Interviewer: The target is a bacterial SWIM-type domain-containing protein: MLTQPIPEVTSGDVDRVVRRDFPEEKHAEVLEILSVYGRESWQCGEDRVRLAALKLADGDVGKLRGEIDRAVLDYHGVISGAEYPGYAVEVGCCGLPMDDEHCEHAAHAKEVIDDDWRQYRVWLEG

The starting binder is a nanobody, numbered sequentially along its chain: QVKLEESGGGLVQAGRSLRLSCAASEHNGIILAMGWFRQAPGKERESVAVIRIADGATSYADSVKGRFTISRDNAKKTLYLQMNSLKPEDTAVYYCAADVYDGTYYVSWGQGTQVTVSS

This is the structural model for those sequences.
Amino acid sequence: MLTQPIPEVTSGDVDRVVRRDFPEEKHAEVLEILSVYGRESWQCGEDRVRLAALKLADGDVGKLRGEIDRAVLDYHGVISGAEYPGYAVEVGCCGLPMDDEHCEHAAHAKEVIDDDWRQYRVWLEG
Amino acid sequence: QVKLEESGGGLVQAGRSLRLSCAASEHNGIILAMGWFRQAPGKERESVAVIRIADGATSYADSVKGRFTISRDNAKKTLYLQMNSLKPEDTAVYYCAADVYDGTYYVSWGQGTQVTVSS
Repeated sequence: MLTQPIPEVTSGDVDRVVRRDFPEEKHAEVLEILSVYGRESWQCGEDRVRLAALKLADGDVGKLRGEIDRAVLDYHGVISGAEYPGYAVEVGCCGLPMDDEHCEHAAHAKEVIDDDWRQYRVWLEG
Repeated sequence: QVKLEESGGGLVQAGRSLRLSCAASEHNGIILAMGWFRQAPGKERESVAVIRIADGATSYADSVKGRFTISRDNAKKTLYLQMNSLKPEDTAVYYCAADVYDGTYYVSWGQGTQVTVSS
């Protein structure tokens, strides 16, 4: 069965990444920006989405604000860009269904999914 | 860059209705999602309603669910917000937003339209 893993993350992971990626004087501002996501009942997966936004921000408060604004509008895009950056490029580009026997991208889809998962876990735990 | 322009705001009595429109300019980007946001004086901007373009899935703030309806005319690239049973607490500047892809992802924001609901 070919599926994209879902990271099991907590608010503790969010706090740790904030401390890792931002200087202490920015932490209050970063936490305030992160709190903008999750205020509506349909904005689920707060810790997962916040970590995805933190990864894409790469230590830049301005980029973080942009990614949280995007998450409030379309959280699927933020998750995809952080957790599965290779999938859309490597697997989805041929225009054929992933399980189509004529799609050569499907032959390595597991590899792409595994590579995306590895890069995310390395980033999360580093 | 996608440009967004809101219209349809104004002063209305509580219990009445308004319809907001948001026109998107022609250009090379693909609009992935659109939404309405609002900001009342002294408050933070908050989400009102969003729509995913690919499948038409909609989501609403709890405070407006059942009263407001978001919709889009794909042919005109126009987003709408039908606001029924308006209350004084709906008074705010309403902003249209779009999640756009043109080789990179960005959010385009409109300049806002004022809605004032009198009791």

How does it sit?

Designer: All structures and binding effects here are computed rather than measured, so they may be mistaken. The binder covers a helical stretch and a nearby loop. Its framework F37 meets target V72 and L73. In CDR2, V50 touches target W42 and L73, S59 lies against W42, and R52 hydrogen-bonds to H76. CDR3 residues D99, Y105 and V107 gather around target R70, while D99 and CDR1's A33 touch target D74. Binder E44 and R45 form salt bridges with target R39 and D69. This design is the reference until another beats it.

Interviewer: Is A33D+A98V an improvement or a regression?

Designer: A large predicted regression, with no reliable binding pose. Binder A33 rests against target D74, so aspartate could set two negative charges together. A98, in CDR3, only grazes target L73 and may lack room for valine. Either edit could be responsible.

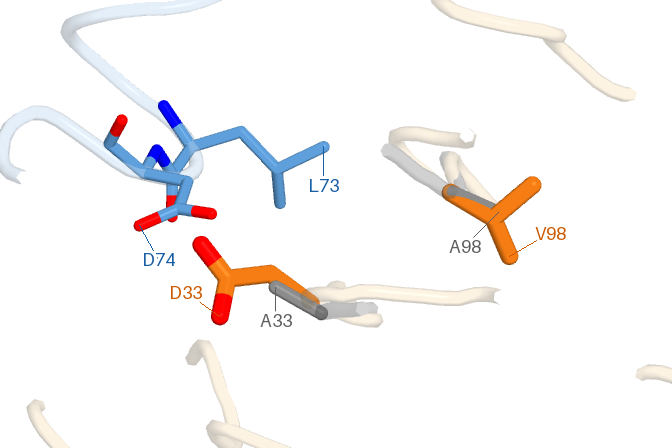
A33D+A98V overlaid on the reference pose near L73 and D74, with old side chains gray, new ones orange and target residues blue. The close-ups each come from a single predicted structure, whose polar contacts are dashed; the discussion ignores those that don't recur across predictions.

Interviewer: How does S59E compare with the reference?

Designer: It is predicted to outperform it by a wide margin, and becomes the reference. Glutamate still lies against target W42, and its longer chain may cover the ring better. Elsewhere, binder R52 gains a salt bridge with target D74, A97 reaches L73 and V107 reaches D69. Binder A33 and D99 leave D74, relieving a like-charge pairing for D99. The benefit may come from this wider resettling.

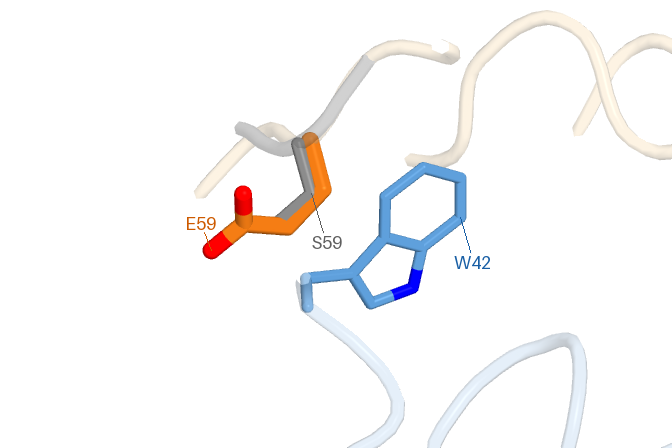
S59E beside target W42.

Interviewer: Is binding diminished with R52H?

Designer: Yes, severely in the prediction, and the binder finds no dependable placement. Its R52 bridges to target D74 and hydrogen-bonds to H76. Histidine is shorter and mostly neutral, so it probably cannot supply the same reach or charge.

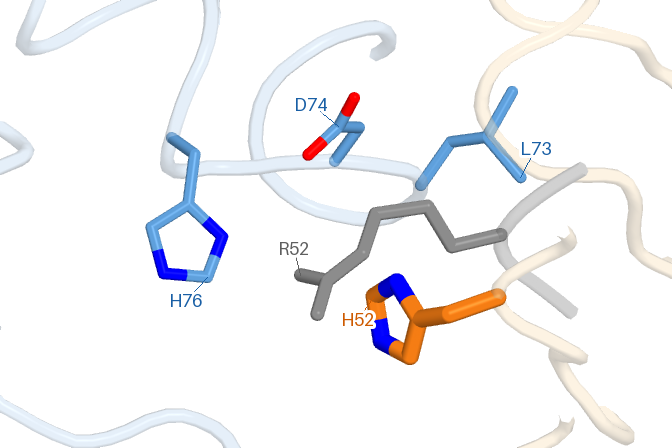
R52H with target L73, D74 and H76.

Interviewer: Would G35N+V50I+D99E+V107W hurt?

Designer: Yes, it's predicted to hurt badly, leaving the pose unresolved. All four side chains grow. Binder G35, in CDR1, skims target L73, V50 touches W42 and L73, D99 touches R70, and V107 meets D69, R70 and L73. Crowding around L73 is plausible, but no single edit can be blamed.

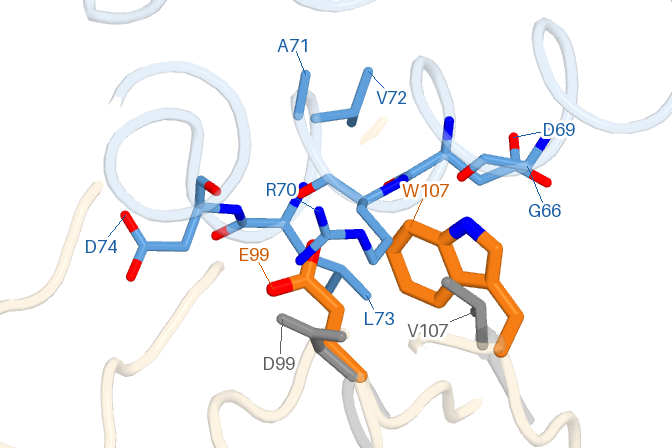
V107W and D99E overlaid on the reference pose near target D69, R70, L73 and D74.

Interviewer: Is D99E+V100I a step forward or back?

Designer: A predicted step forward, and both edits join the reference. Binder D99 merely touches target R70, whereas E99, one carbon longer, forms a salt bridge with it. It also comes against the like-charged target D74, and binder R52 loses its bridge to that residue. Position 100 has no lasting target contact either way. The new bridge is an attractive explanation, though the edits aren't separated.

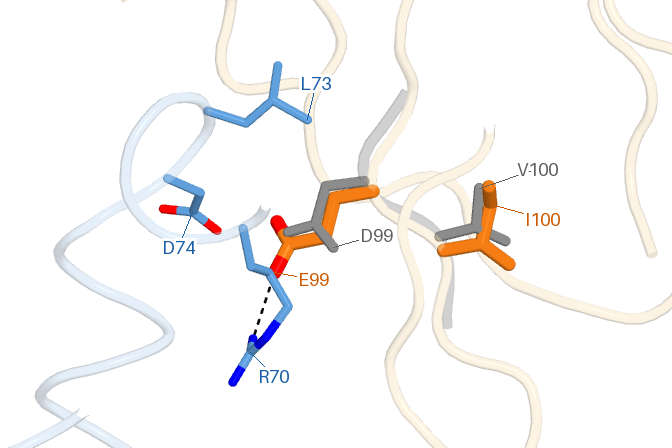
D99E+V100I with target R70, L73 and D74.

Interviewer: Where does E99K+Y105H stand against the reference?

Designer: Far short of it in predicted affinity, with no trustworthy pose. Binder E99 and Y105 both contact target R70. Lysine would turn an attraction to that arginine into repulsion, while histidine offers it a smaller ring. Both could contribute.

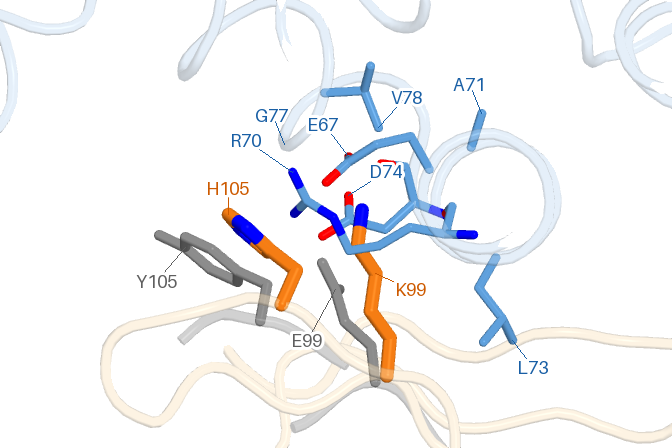
E99K+Y105H overlaid on the reference pose near target R70, L73 and D74.

Interviewer: Does Y105H alone diminish binding?

Designer: Yes, predicted binding falls. Histidine still touches target R70, though perhaps less favorably than tyrosine's broader face. Because the pose survives, the previous trial's collapse probably needed the lysine.

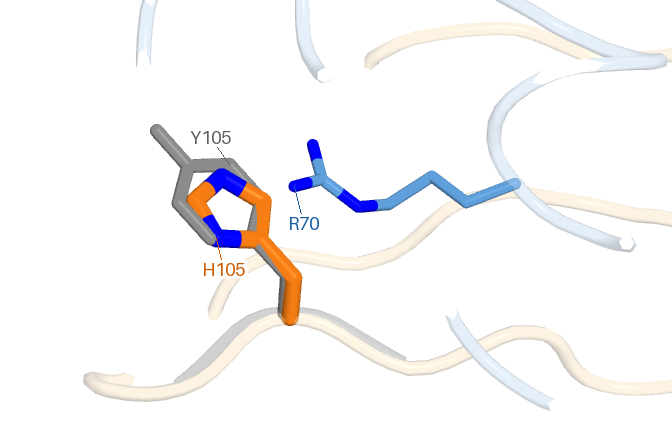
Y105H beside target R70.

Interviewer: Would V50N+E99I hurt?

Designer: No, the predictions show no real effect, and the reference stays. Binder N50 keeps valine's contacts with target W42 and L73 and adds a hydrogen bond to the V72 backbone. I99 gives up the R70 salt bridge but lies against R70 and L73, with no charge to clash with D74. Binder R52 regains its D74 bridge, while S47 leaves target E40. Gains and losses may cancel, so the bridge from position 99 is dispensable in this combination.

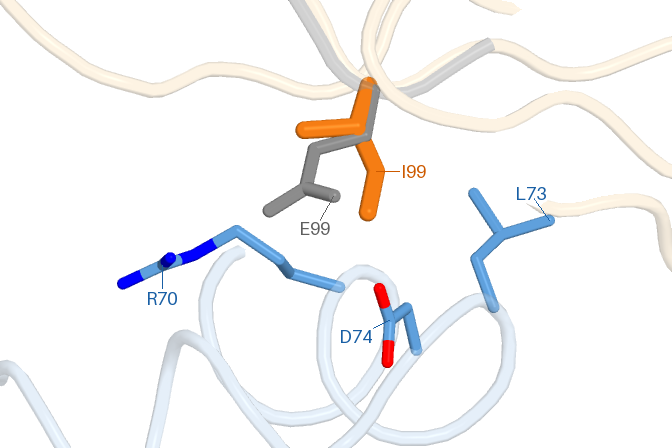
E99I with target R70, L73 and D74.

Interviewer: Is G29P an improvement or a regression?

Designer: A steep computed regression, and the binder no longer settles convincingly. Its G29 sits in CDR1 with no persistent target contact, so contacts don't explain this. Proline restricts the backbone and may distort a loop that needs glycine's flexibility.

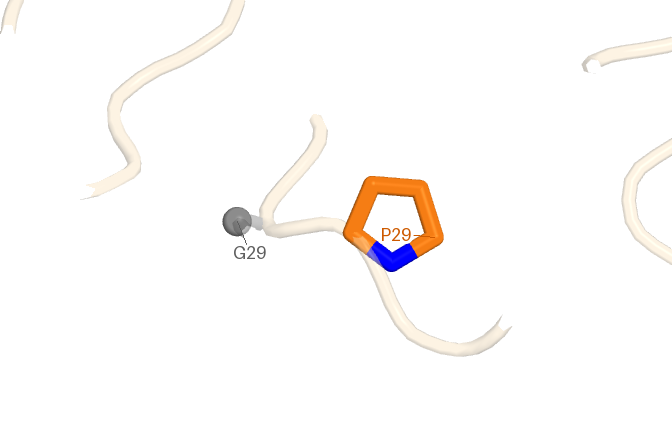
G29P overlaid on the reference pose, with no target residue near enough to draw.

Interviewer: How does V50T compare?

Designer: It falls short of the reference in predicted binding. Threonine keeps target L73 but loses W42, and binder S47 loses target E40. Replacing a methyl with a hydroxyl may weaken this hydrophobic patch. Polarity alone is an incomplete explanation, since asparagine, alongside E99I, keeps W42 and finds a hydrogen-bond partner.

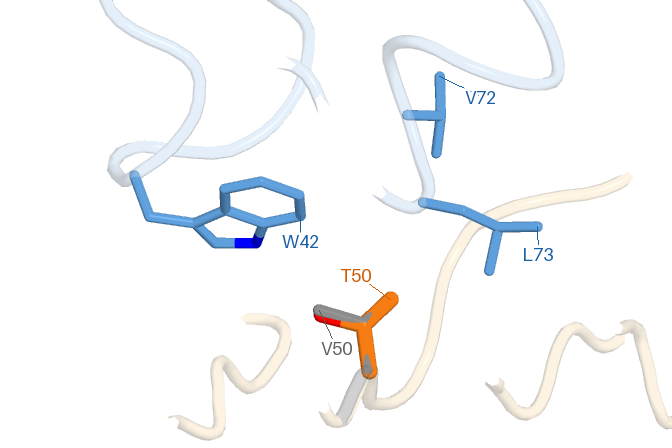
V50T with target W42, V72 and L73.

Interviewer: Is binding diminished with I30T+D55N+A57E+Y105H?

Designer: No, it is predicted to be enhanced, and all four edits enter the reference. Binder position 30 in CDR1 and positions 55 and 57 in CDR2 have no sustained target contact before or after. H105 touches target R70, as tyrosine does. Since Y105H alone is unfavorable, the other edits apparently compensate or change its setting, perhaps through loop shape. The contacts don't reveal how.

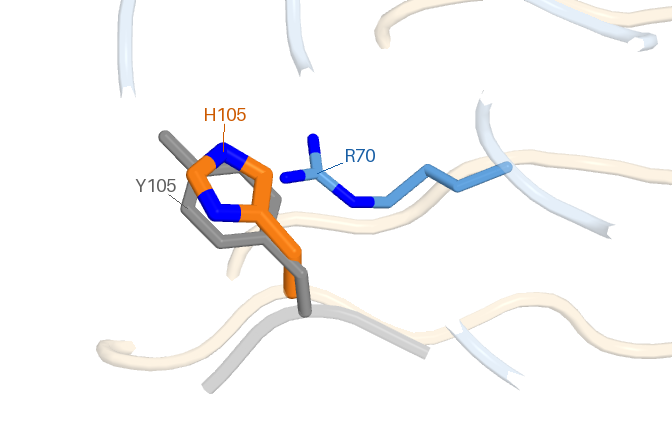
Y105H, as part of the combined variant, beside target R70.

Interviewer: Would L32N+M34K+V50R+A97Y hurt?

Designer: Yes, heavily by prediction, and no credible pose emerges. In CDR1, binder L32 brushes target D74 and M34 brushes L73. Binder V50 and A97 lie directly against L73. The set brings two positive charges and a bulky ring toward that leucine. Methionine at 34 also typically points into a nanobody's core, so the fold could suffer.

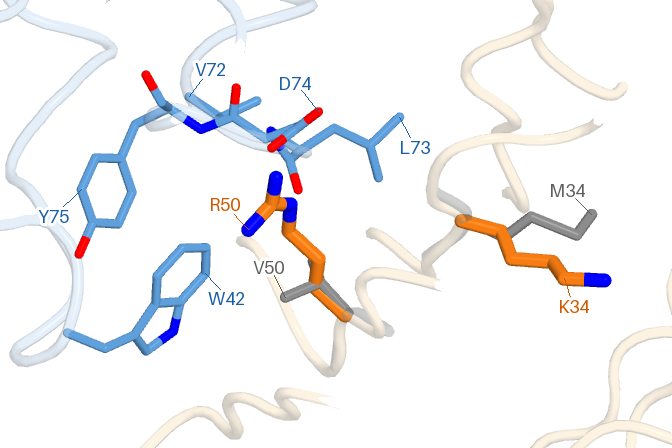
V50R and M34K overlaid on the reference pose near target W42, V72, L73 and D74.

Interviewer: Is A98D+E99D a gain or a loss?

Designer: A large predicted loss, with the binder's position left uncertain. Shortening its E99 probably breaks the bridge to target R70, but earlier designs hold their pose with D99. That casts suspicion on A98D, which adds a charge near target L73, though it isn't isolated.

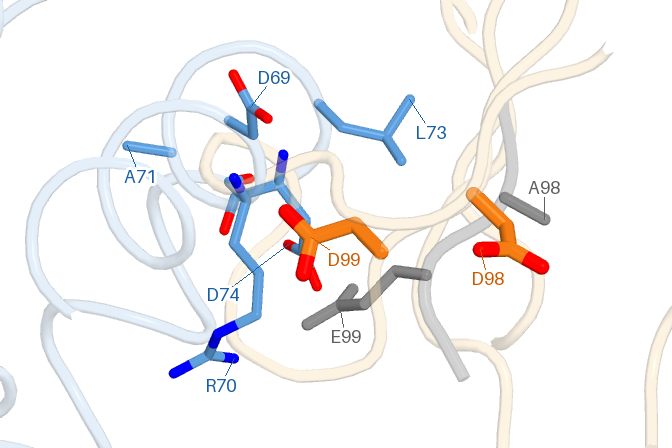
A98D+E99D overlaid on the reference pose near target R70, L73 and D74.

Interviewer: How does G35S measure up?

Designer: Far below the reference in modelled binding, without a dependable pose. Binder G35 only skims target L73, yet even serine is too much. Having no side chain probably leaves room for the leucine or for the binder's own neighboring residues. This might also account for the earlier set containing G35N.

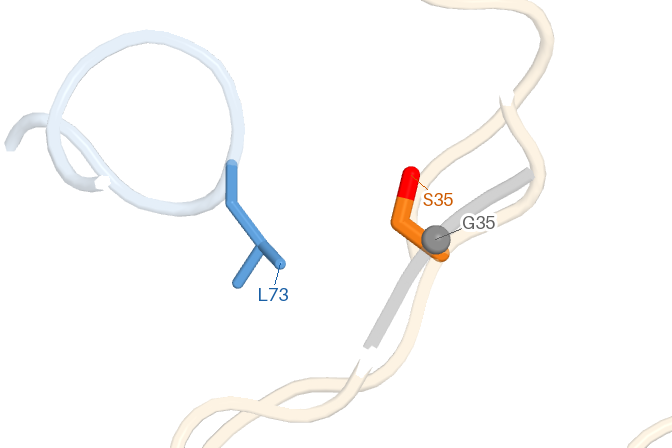
G35S beside target L73.

Interviewer: Does A54S+Y106S diminish binding?

Designer: No, predicted binding is about level, and the reference is unchanged. Neither binder position, 54 in CDR2 or 106 in CDR3, holds a target contact before or after, which may explain the tolerance. Other contacts shift: binder A33 leaves target D74 and S47 leaves E40, while D62 gains a backbone hydrogen bond to E40 along with a like-charge approach.

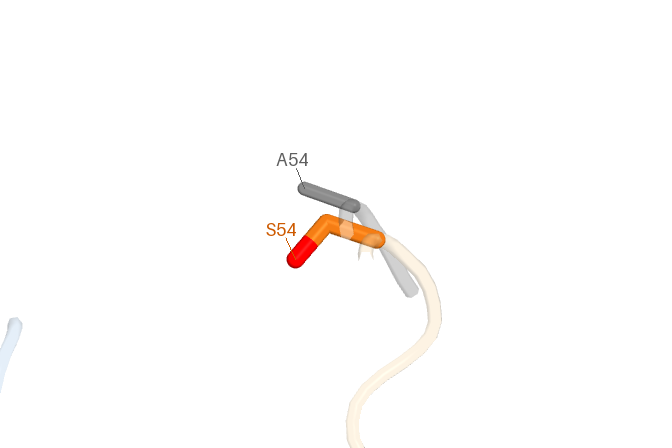
A54S, with no target residue near enough to draw.

Interviewer: Would L32F+A33R+R52Q+A97F hurt?

Designer: Yes, it's expected to hurt greatly, and the pose becomes unreliable. In this reference, binder R52 bridges to target D74 and touches H76, and glutamine removes its charge. The other edits add bulk where binder L32 and A33 approach D74 and A97 meets L73. An arginine at 33 might seem a partner for D74, but it doesn't rescue this set.

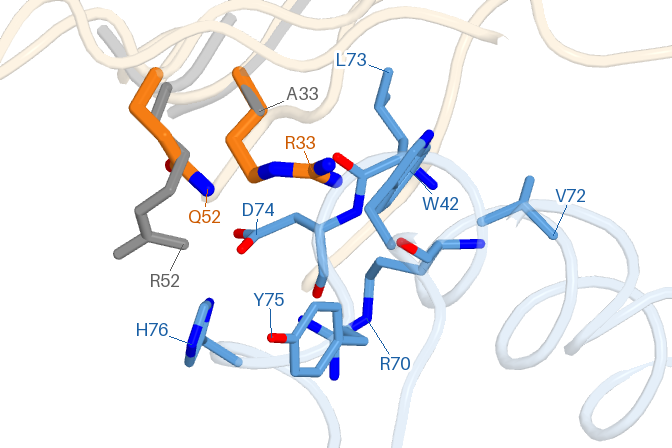
A33R and R52Q overlaid on the reference pose near target L73, D74 and H76.

Interviewer: Is M34R+G35D an improvement or a regression?

Designer: A major predicted regression, with no convincing placement. Both binder residues lie at the fringe of target L73, and both become charged. Burying those charges would be costly, and G35S already suggests that position 35 has little room.

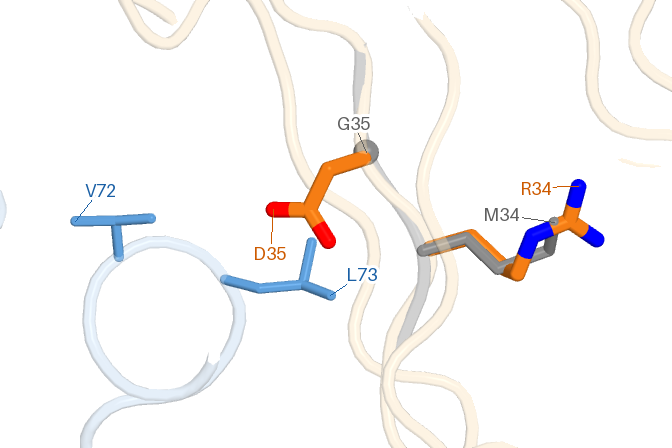
M34R+G35D overlaid on the reference pose near target V72 and L73.

Interviewer: How does E99Q compare?

Designer: It is predicted to fall short of the reference. Glutamine still touches target R70 and hydrogen-bonds to it and to the backbones of R70 and D74, but the salt bridge is gone. Binder R52 comes against D74 as A33 leaves it. At equal side-chain length, the charge seems worth more than those hydrogen bonds and the relief of repulsion from D74.

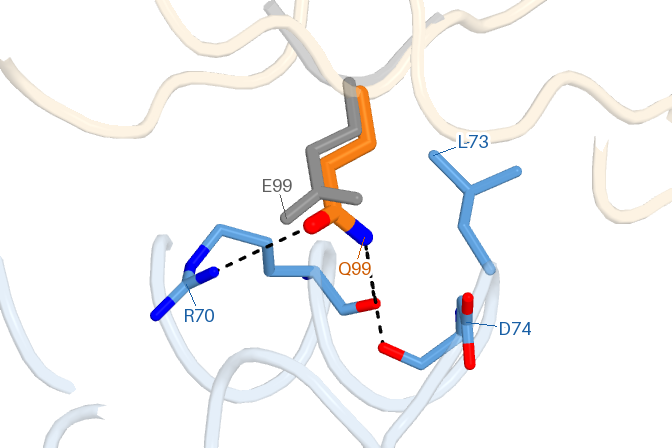
E99Q with target R70, L73 and D74.

Interviewer: Which design is best overall?

Designer: The one carrying I30T+D55N+A57E+S59E+D99E+V100I+Y105H. It has a confidently modelled interface and is predicted to bind far better than the start: QVKLEESGGGLVQAGRSLRLSCAASEHNGTILAMGWFRQAPGKERESVAVIRIANGETEYADSVKGRFTISRDNAKKTLYLQMNSLKPEDTAVYYCAAEIYDGTHYVSWGQGTQVTVSS

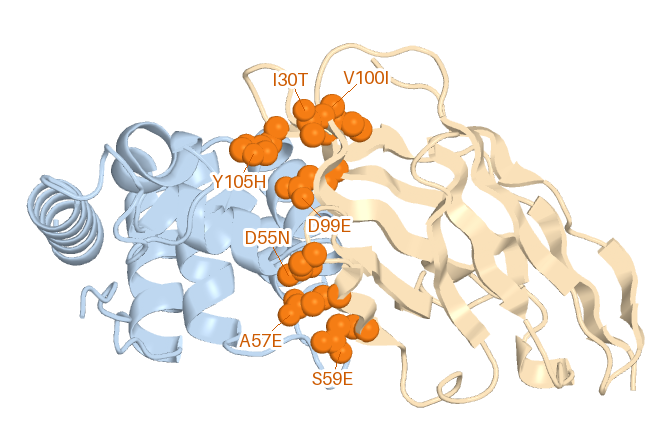
The final complex, target pale blue and binder pale orange, with side chains that differ from the start as orange spheres.

Interviewer: What does this target want from a binder?

Designer: The predictions favor a close, uncharged fit around target L73, supplied by binder F37, V50, A97 and V107, with glycine kept at 35. Target W42 is best served by glutamate at binder 59 and a residue at 50 that stays in contact with it, such as valine.

Around that patch, they favor complementary charges: arginine at binder 52 for target D74 and H76, and glutamate at 99 for target R70. Isoleucine at 99 holds level when paired with N50, whereas glutamine alone loses ground. Binder 105 also meets R70, with tyrosine preferred in the direct comparison and histidine succeeding only alongside other edits.

They disfavor proline at binder 29, histidine at 52, threonine at 50 and even serine at 35. Added bulk or charge at 32 to 34, 97 and 98 also looks risky, as does lysine at 99, though that evidence comes only from combined edits.